Antibody edits against a bacterial CopC domain

The target is a bacterial CopC domain-containing protein, or one domain of it: MKRVILSLLLIVAASSATLEGHAFLERAEPAVGSAVQQSPRQVGIWFSEEIEPALSTIQIFDASGKEVDKHDVHLDRSNHALLRISLQPLQVGTYKVVWRVGSIDTHVTKGSFTFRVVR

The starting binder is an antibody Fv: VH: QVQLVQSGAEVKKPGSSVKVSCKASGYTFTNYAISWVRQAPGQGLEYLGIIDILEDNKNYNEKFKGRVTITADKSTSTAYMELSSLRSEDTAVYYCARERRDFGTDDDYRDVWGQGTMVTVSS VL: DVVMTQSPLSLPVTLGQPASISCRSSQSVLNSYGINFLYWFQQRPGQSPRRLIYEASNRASGVPDRFSGSGSGTDFTLKISRVEAEDVGVYYCMQWKYTPATFGQGTKLEIK

Predicted complex (target, then binder):
């Protein structure tokens, strides 16, 4: 019992240390899996720590696989854990956001999510 | 009418502080950021920092770290810049400017600047 | 900080003639997709600055088509095809790829 409890505590501590080096998606605008009624002007992704923009990309694709962003991925001027990218005017449909980011500590993480434009 | 109206000119002594206000009107204050830029007499533009009103996130030029504080009051649609430990080289016109949160590619965006606030630091 | 260097610093121009202002950055402001985070501002005498050009080559809303921007990476140019009296003022380039945003020293355009 006591030895098992100590082992679990050590695992938790090690897990916490490894998480400090990786940027995770905390939220997005448009929100992950959401439906919006107006064509959004941009995608914003808030990460768990500061981002190195030189190591980071965001791409947005329509249902046909056409890229619909303006390729201008950049840090928010006030929050360096927030990446932004502008969008072309969007039609009604489903869009896939694909992201890869490097943290300031140079760890790379990646993911994807969808949102919809509805009318 | 979208506009930014700044507080009036100030004369300050070295070592004191100044707080410049920037009142926004004609738009949804929380949809934008406010940046601050200064210009010493006869000189160029210098970036001080920015506040995202909705998120209350701030970023400062490290040159001014520890001396500049940027805040906003959503209830009055007013941003503030406070500069402490004033020196003679802080004599400048201080501008606020509205920044779109999607700054860069939106060609219907119209940049909006305050009229400027002259701050004179003299002994 | 990224240093932005403008040339010339003083630019006397005859009305109706072209003008050209150079801006060089100490680091590339081009991203991996070909976007340059380079901006041009105009400040007329006694006025606040206003944005002329965004992302090196795009005119901001309400800016006359006699203004054009070009260049990539570290070297940029603002051109005025035919200078008018209202163009008198100081012109600044600014980079925003890196924090803090940094301005060039300014180019004072005057009618001679």
């Amino acid at each position: 019992m006591k030895r098992v409890i100590l082992s679990l505590l050590l695992i938790v501590a090690a897990s916490s240390a490894t998480l400090e080096g990786h940027a995770f998606l905390e939220r997005a605008e448009p929100a992950v899996g959401s439906a919006v009624q107006q064509s959004p002007r941009q995608v914003g992704i808030w990460f768990s720590e500061e981002i190195e923009p030189a190591l980071s990309t965001i791409q947005i694709f329509d249902a046909s696989g056409k890229e619909v962003d303006k390729h201008d991925v950049h840090l928010d001027r006030s929050n360096h854990a927030l990446l932004r990218i502008s969008l072309q005017p969007l039609q009604v449909g489903t869009y896939k956001v694909v992201w890869r980011v490097g943290s300031i500590d140079t760890h790379v993480t990646k993911g994807s999510f969808t949102f919809r434009v509805v009318r | 009418q979208v506009q930014l109206v700044q507080s009036g000119a100030e004369v300050k002594k070295p070592g004191s502080s100044v707080k410049v206000s920037c009142k926004a009107s004609g738009y949804t204050f929380t949809n934008y950021a406010i940046s601050w830029v200064r210009q010493a007499p006869g000189q160029g533009l210098e970036y001080l920092g920015i506040i995202d009103i909705l998120e209350d996130n701030k970023n400062y030029n490290e040159k001014f770290k520890g001396r500049v504080t940027i805040t906003a009051d959503k209830s009055t649609s007013t941003a503030y810049m406070e500069l402490s430990s004033l020196r003679s080289e802080d004599t400048a016109v201080y501008y606020c400017a509205r920044e779109r949160r999607d700054f860069g590619t939106d060609d219907d965006y119209r940049d909006v600047w305050g009229q400027g606030t002259m701050v004179t630091v003299s002994s | 900080d990224v240093v932005m260097t403008q040339s010339p610093l003083s630019l006397p121009v005859t009305l109706g003639q072209p003008a050209s202002i150079s801006c060089r950055s100490s680091q590339s402001v081009l991203n991996s997709y070909g976007i340059n985070f380079l901006y041009w501002f105009q400040q007329r005498p006694g006025q606040s600055p206003r944005r002329l050009i965004y992302e090196a080559s795009n005119r901001a809303s309400g800016v006359p088509d006699r203004f054009s921007g070009s260049g990539s990476g570290t070297d940029f140019t603002l051109k005025i095809s035919r200078v008018e009296a209202e163009d008198v003022g100081v012109y600044y380039c600014m980079q925003w790829k890196y924090t803090p945003a940094t301005f060039g020293q300014g180019t004072k355009l005057e009618i001679k």

The site spans several strands and their connecting loops, mixing charged side chains with exposed backbone. Numbering is sequential along each chain. Binder residues carry VH or VL, and unprefixed residues are the target's. All structures and binding effects here are computed predictions, with nothing measured in a laboratory. Each trial edits the best design so far, the incumbent.

Problem: The start has no reliable pose, so its contacts are unknown. What does VL N31→T/T99→R do to predicted affinity?

Solution: Reduces it, and the start remains the incumbent. The variant cannot be placed reliably either, so contacts offer no explanation.

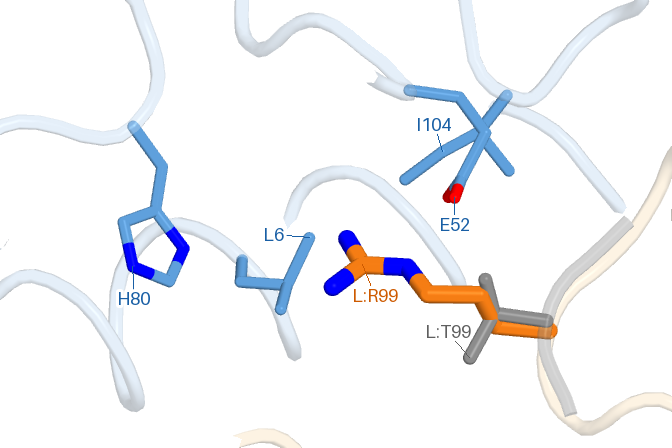
VL T99→R near target E52, H80 and I104, with the old binder laid onto the new pose; old side chains are gray, new ones orange and target residues blue. Each close-up shows one of several predicted models, with close polar atoms joined by dashes; the text goes by what most predictions agree on, which may be fewer bonds.

Problem: VL K97 lies in CDR-L3, its partners unknown. Is the predicted effect of VL K97→Y on affinity positive, negative, or null?

Solution: Strongly positive, and the edit is kept. The binder now has a defined pose, with VL Y97 resting against P53 and hydrogen-bonding to the A54 backbone. This loop probably suits an uncharged packing side chain better than lysine.

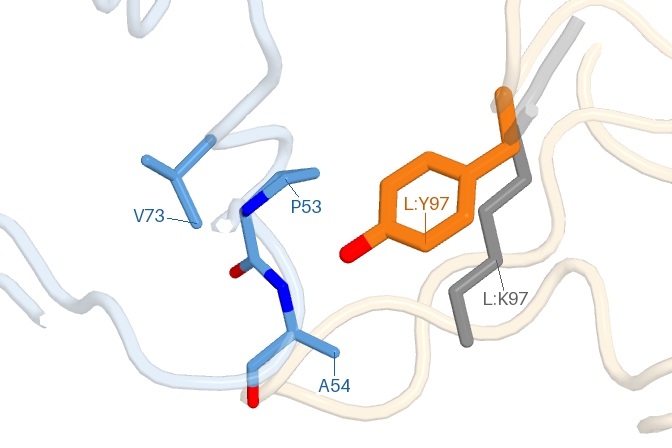
VL K97→Y beside target P53, A54 and V73.

Problem: VL S32 in CDR-L1 hydrogen-bonds to the S56 backbone, and VL W96 in CDR-L3 lies against R77. Would VL S32→E/W96→Y improve predicted binding?

Solution: No, it is a large setback, and the pose becomes uncertain. Glutamate cannot donate serine's hydrogen bond, and tyrosine offers arginine a smaller face; either could be responsible.

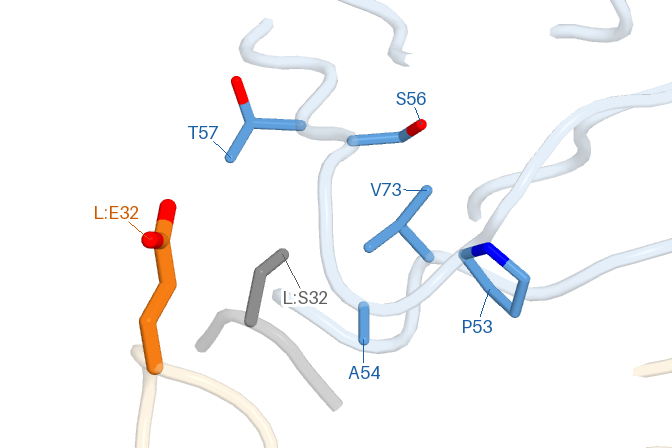
VL S32→E near target A54, S56 and T57.

Problem: In CDR-H3, VH R100 has no steady partner and VH T105 grazes K70, D72 and S86. What does VH R100→Q/T105→A do to modelled affinity?

Solution: Leaves it about the same, so the incumbent stays. Glutamine finds no partner and alanine grazes the same residues, suggesting that neither original side chain contributes much.

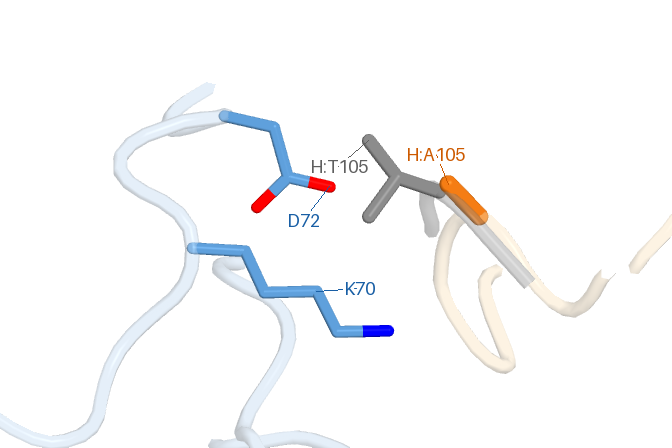
VH T105→A beside target K70 and D72.

Problem: In CDR-H2, VH I50 packs against R77 and S78, and VH E55 forms a salt bridge with R27. Which way does VH I50→L/E55→M move predicted affinity, if at all?

Solution: Down. Both replacements only brush their partners. VH N57 and VH N59 also lose their packing on S78, and VH R101 its backbone hydrogen bond to R84. The missing charge pair, leucine's different branching, or both may loosen this patch.

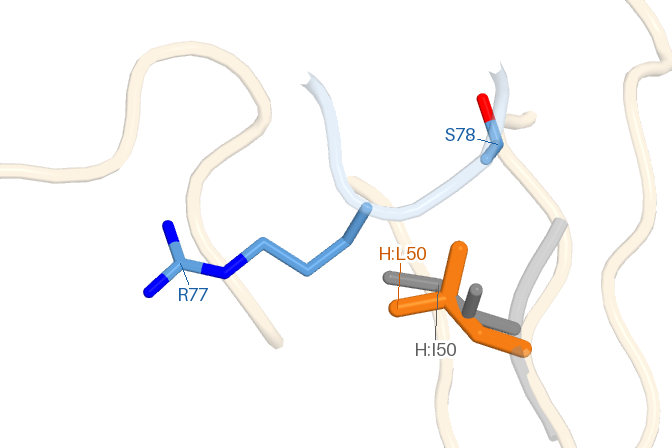
VH I50→L beside target R77 and S78.

Problem: VH N59 in CDR-H2 rests on S78, and VL F37 in CDR-L1 on D72 and H74. Would swapping the incumbent for VH N59→E/VL F37→H improve computed binding?

Solution: No, it falls sharply, and no dependable pose remains. Added negative charge or a smaller, more polar ring could disrupt the packing, but the two are not separated.

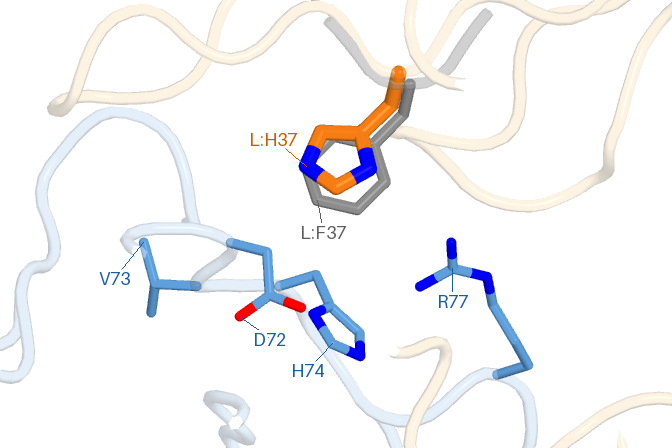
VL F37→H near target D72, H74 and R77.

Problem: VL Y98 in CDR-L3 only skims E52, P53 and A54. What does VL Y98→K do to predicted affinity?

Solution: Greatly reduces it, leaving the pose unresolved despite a possible acidic partner in E52. Such light contacts do not explain the loss; perhaps the ring supports the shape of its own loop.

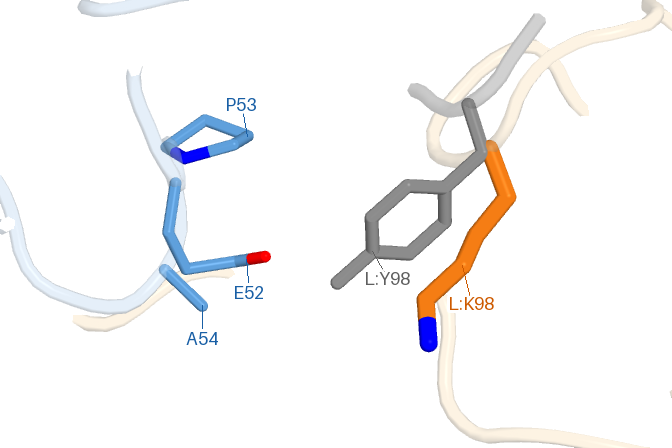
VL Y98→K, laid onto the earlier design's pose, near target E52, P53 and A54.

Problem: In CDR-H3, VH R101 makes a backbone hydrogen bond to R84 despite their like charges, and VH D106 forms a salt bridge with R41. Is the computed effect of VH R101→Q/D106→P positive, negative, or null?

Solution: Strongly negative, with no trustworthy pose. Any relief of charge repulsion seems outweighed, perhaps by losing arginine's reach, losing the salt bridge or constraining the loop.

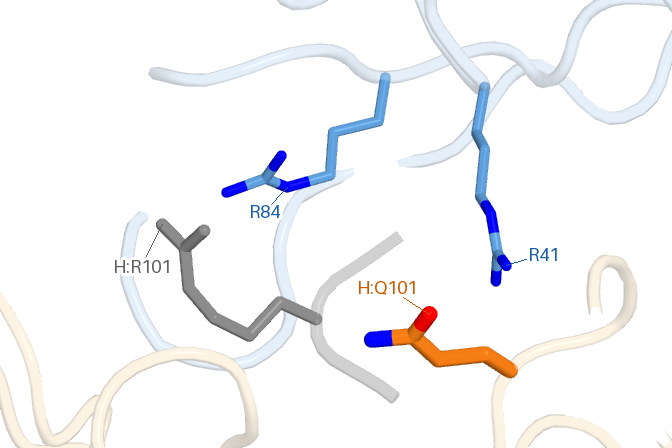
VH R101→Q, laid onto the earlier design's pose, near target R41 and R84.

Problem: Neither VH D107 nor VH R110 in CDR-H3 touches the target steadily. Would VH D107→P/R110→F improve predicted binding?

Solution: Yes, greatly, and both edits are kept. VH P107 packs against Q42 and S86, while VH F110 has no steady partner. VH E99 gains a salt bridge with R77, and VH F103 gains packing on E29 and a backbone hydrogen bond with R41. The pair may settle the loop into a better-fitting shape, though neither edit can be credited alone.

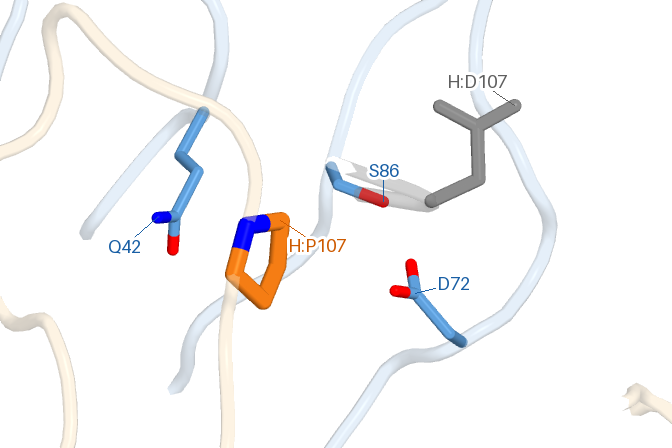
VH D107→P near target Q42, D72 and S86, with the old binder laid onto the new pose.

Problem: In the same loop, VH G104 grazes R41 and VH T105 makes a backbone hydrogen bond to Q42. What does VH G104→L/T105→S do to expected affinity?

Solution: Raises it, giving a new incumbent. Leucine packs against Q38, and serine keeps the Q42 bond. The added packing surface is a plausible cause, although the edits are only tested together.

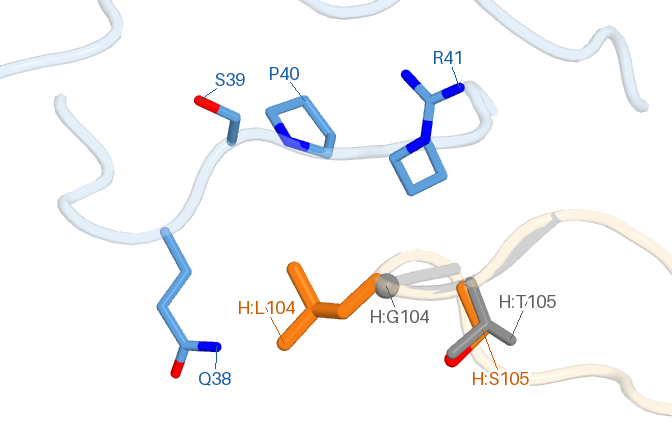
VH G104→L/T105→S beside target Q38, S39, P40 and R41.

Problem: VL Y97 now rests on P53 and hydrogen-bonds to its backbone. Is the predicted effect of VL Y97→M positive, negative, or null?

Solution: Roughly null, so tyrosine stays. Methionine keeps the packing without the hydrogen bond, suggesting that uncharged bulk matters more here than a ring or hydroxyl.

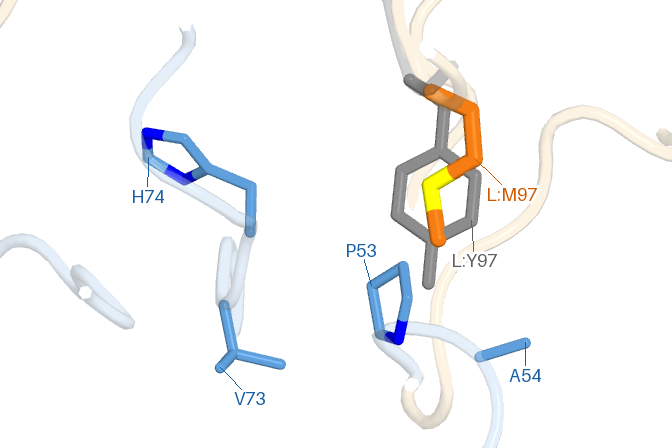
VL Y97→M near target P53, A54 and V73.

Problem: In CDR-L1, VL S32 bonds to the S56 backbone, while VL Y33 bonds to the I58 backbone and packs against T57, H71 and V73. Would VL S32→T/Y33→F improve modelled binding?

Solution: No, it is a lateral change and is not kept. Threonine retains the S56 bond and adds packing on A54 and T57. Phenylalanine keeps the ring contacts and adds Q59 but loses the I58 bond, and VL Y97 lets go of P53. Gains and losses may cancel.

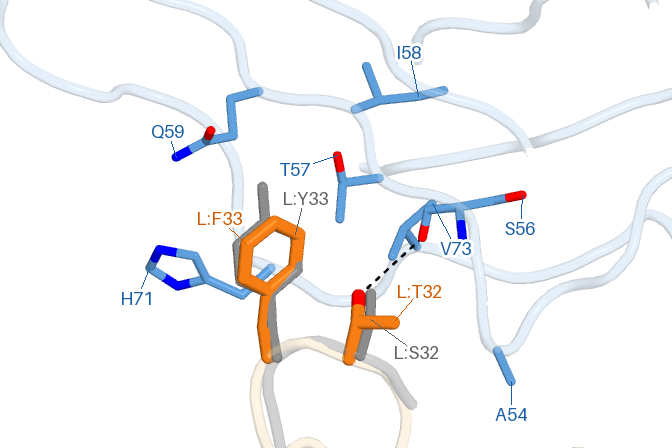
VL S32→T/Y33→F among target S56, T57, I58, Q59, H71 and V73.

Problem: VH F103 in CDR-H3 nestles against E29, Q42, V43, G44, W46 and R84, while VL F37 covers D72 and H74. What does VH F103→A/VL F37→I do to predicted affinity?

Solution: Reduces it sharply. Alanine keeps the backbone hydrogen bonds with R41 and Q42 but packs only against E29, and isoleucine has no steady contact. New contacts from VL N31 to V73 and VL Y33 to I58 and E67 do not compensate. Lost aromatic packing at either or both positions is the likely cost.

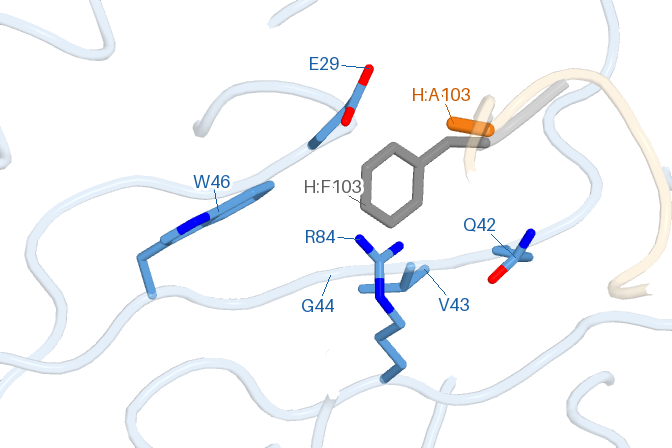
VH F103→A among target E29, Q42, V43, G44, W46 and R84.

Problem: VH Y109 in CDR-H3 lies against R77, and VL I35 in CDR-L1 against H71 and D72. Is the computed effect of VH Y109→V/VL I35→Y positive, negative, or null?

Solution: About null, and the incumbent stays. Valine only brushes R77, while the new tyrosine keeps isoleucine's partners. Both positions may be tolerant, unless opposing effects cancel.

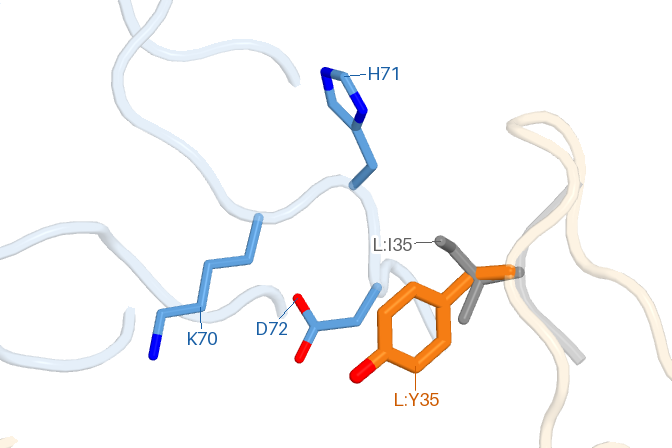
VL I35→Y beside target K70, H71 and D72.

Problem: In CDR-H2, VH N57 packs against S78 and VH K58 just reaches it. Would swapping the incumbent for VH N57→T/K58→T improve predicted binding?

Solution: No, it is a sideways move and is set aside. VH T57 adds a hydrogen bond to S78, VH T58 still skims it, and VH D52 gains a salt bridge with R84. These polar contacts may only repay the cost of displacing water.

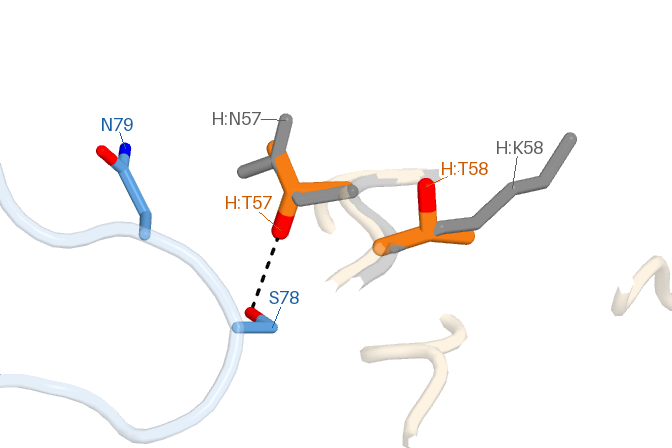
VH N57→T/K58→T beside target S78 and N79.

Problem: VH N57 rests on S78, and VH D106 pairs its charge with R41. What does VH N57→P/D106→P do to modelled affinity?

Solution: Leaves it much the same, so neither edit is kept. VH P57 packs against S78 and N79, and VH P106 against R41. The salt bridge appears replaceable, which casts suspicion on VH R101→Q in the earlier pairing, although the loop has since changed.

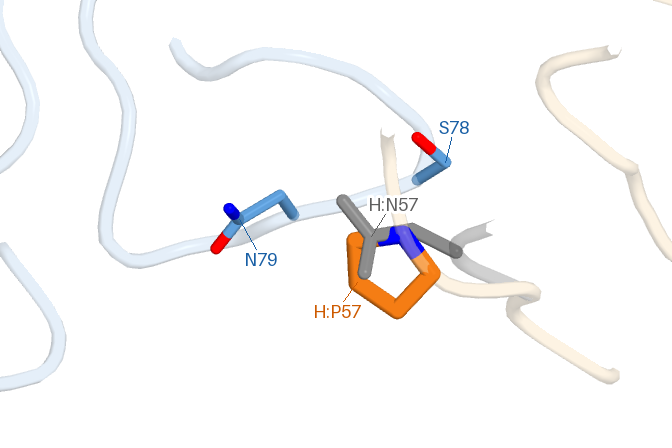
VH N57→P beside target S78 and N79.

Problem: VH E99 in CDR-H3 both packs against R77 and forms a salt bridge with it, while VH D106 pairs with R41. Is the predicted effect of VH E99→D/D106→I positive, negative, or null?

Solution: Strongly negative, and the binder can no longer be placed reliably. Since proline is tolerated at VH 106, the shorter aspartate failing to reach R77 is a reasonable guess, but isoleucine may also fit poorly.

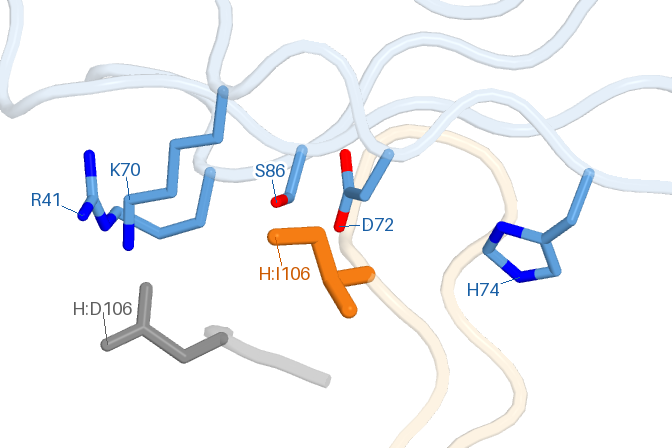
VH D106→I, laid onto the earlier design's pose, near target R41, K70, D72 and S86.

The best design carries VH G104→L/T105→S/D107→P/R110→F and VL K97→Y, and is predicted to bind far better than the start: VH: QVQLVQSGAEVKKPGSSVKVSCKASGYTFTNYAISWVRQAPGQGLEYLGIIDILEDNKNYNEKFKGRVTITADKSTSTAYMELSSLRSEDTAVYYCARERRDFLSDPDYFDVWGQGTMVTVSS VL: DVVMTQSPLSLPVTLGQPASISCRSSQSVLNSYGINFLYWFQQRPGQSPRRLIYEASNRASGVPDRFSGSGSGTDFTLKISRVEAEDVGVYYCMQWYYTPATFGQGTKLEIK

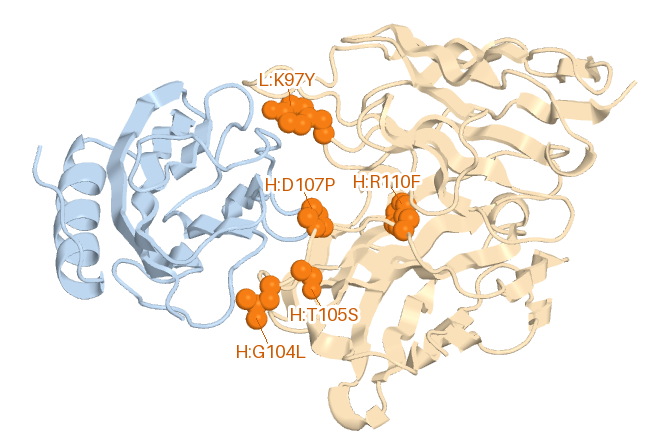
The whole final complex, with the target pale blue, the binder pale orange and side chains that differ from the start as orange spheres.

What does this target want from a binder? In CDR-H3, the predictions favor an aromatic ring at VH 103 against the strand surface around G44 and W46, with backbone hydrogen bonds to R41 and Q42. They favor VH L104 with VH S105, and VH P107 with VH F110, each supported as a pair. Complementary charges join VH E99 to R77, VH R101 to D76 and VH E55 to R27, while VH I50 and VL W96 pack around R77.

On the light chain, they favor a small hydroxyl side chain at VL 32, rings at VL 33, VL 37 and VL 98, and uncharged bulk such as tyrosine or methionine at VL 97. They argue against lysine at VL 97 or VL 98 and, on the evidence of paired edits, against shrinking the rings at VH 103, VL 37 and VL 96, adding glutamate at VL 32 or VH 59, or disturbing VH I50, VH E55, VH E99 and VH R101. Positions 57, 58, 100, 105 and 109 of VH, and 35 of VL, appear more forgiving.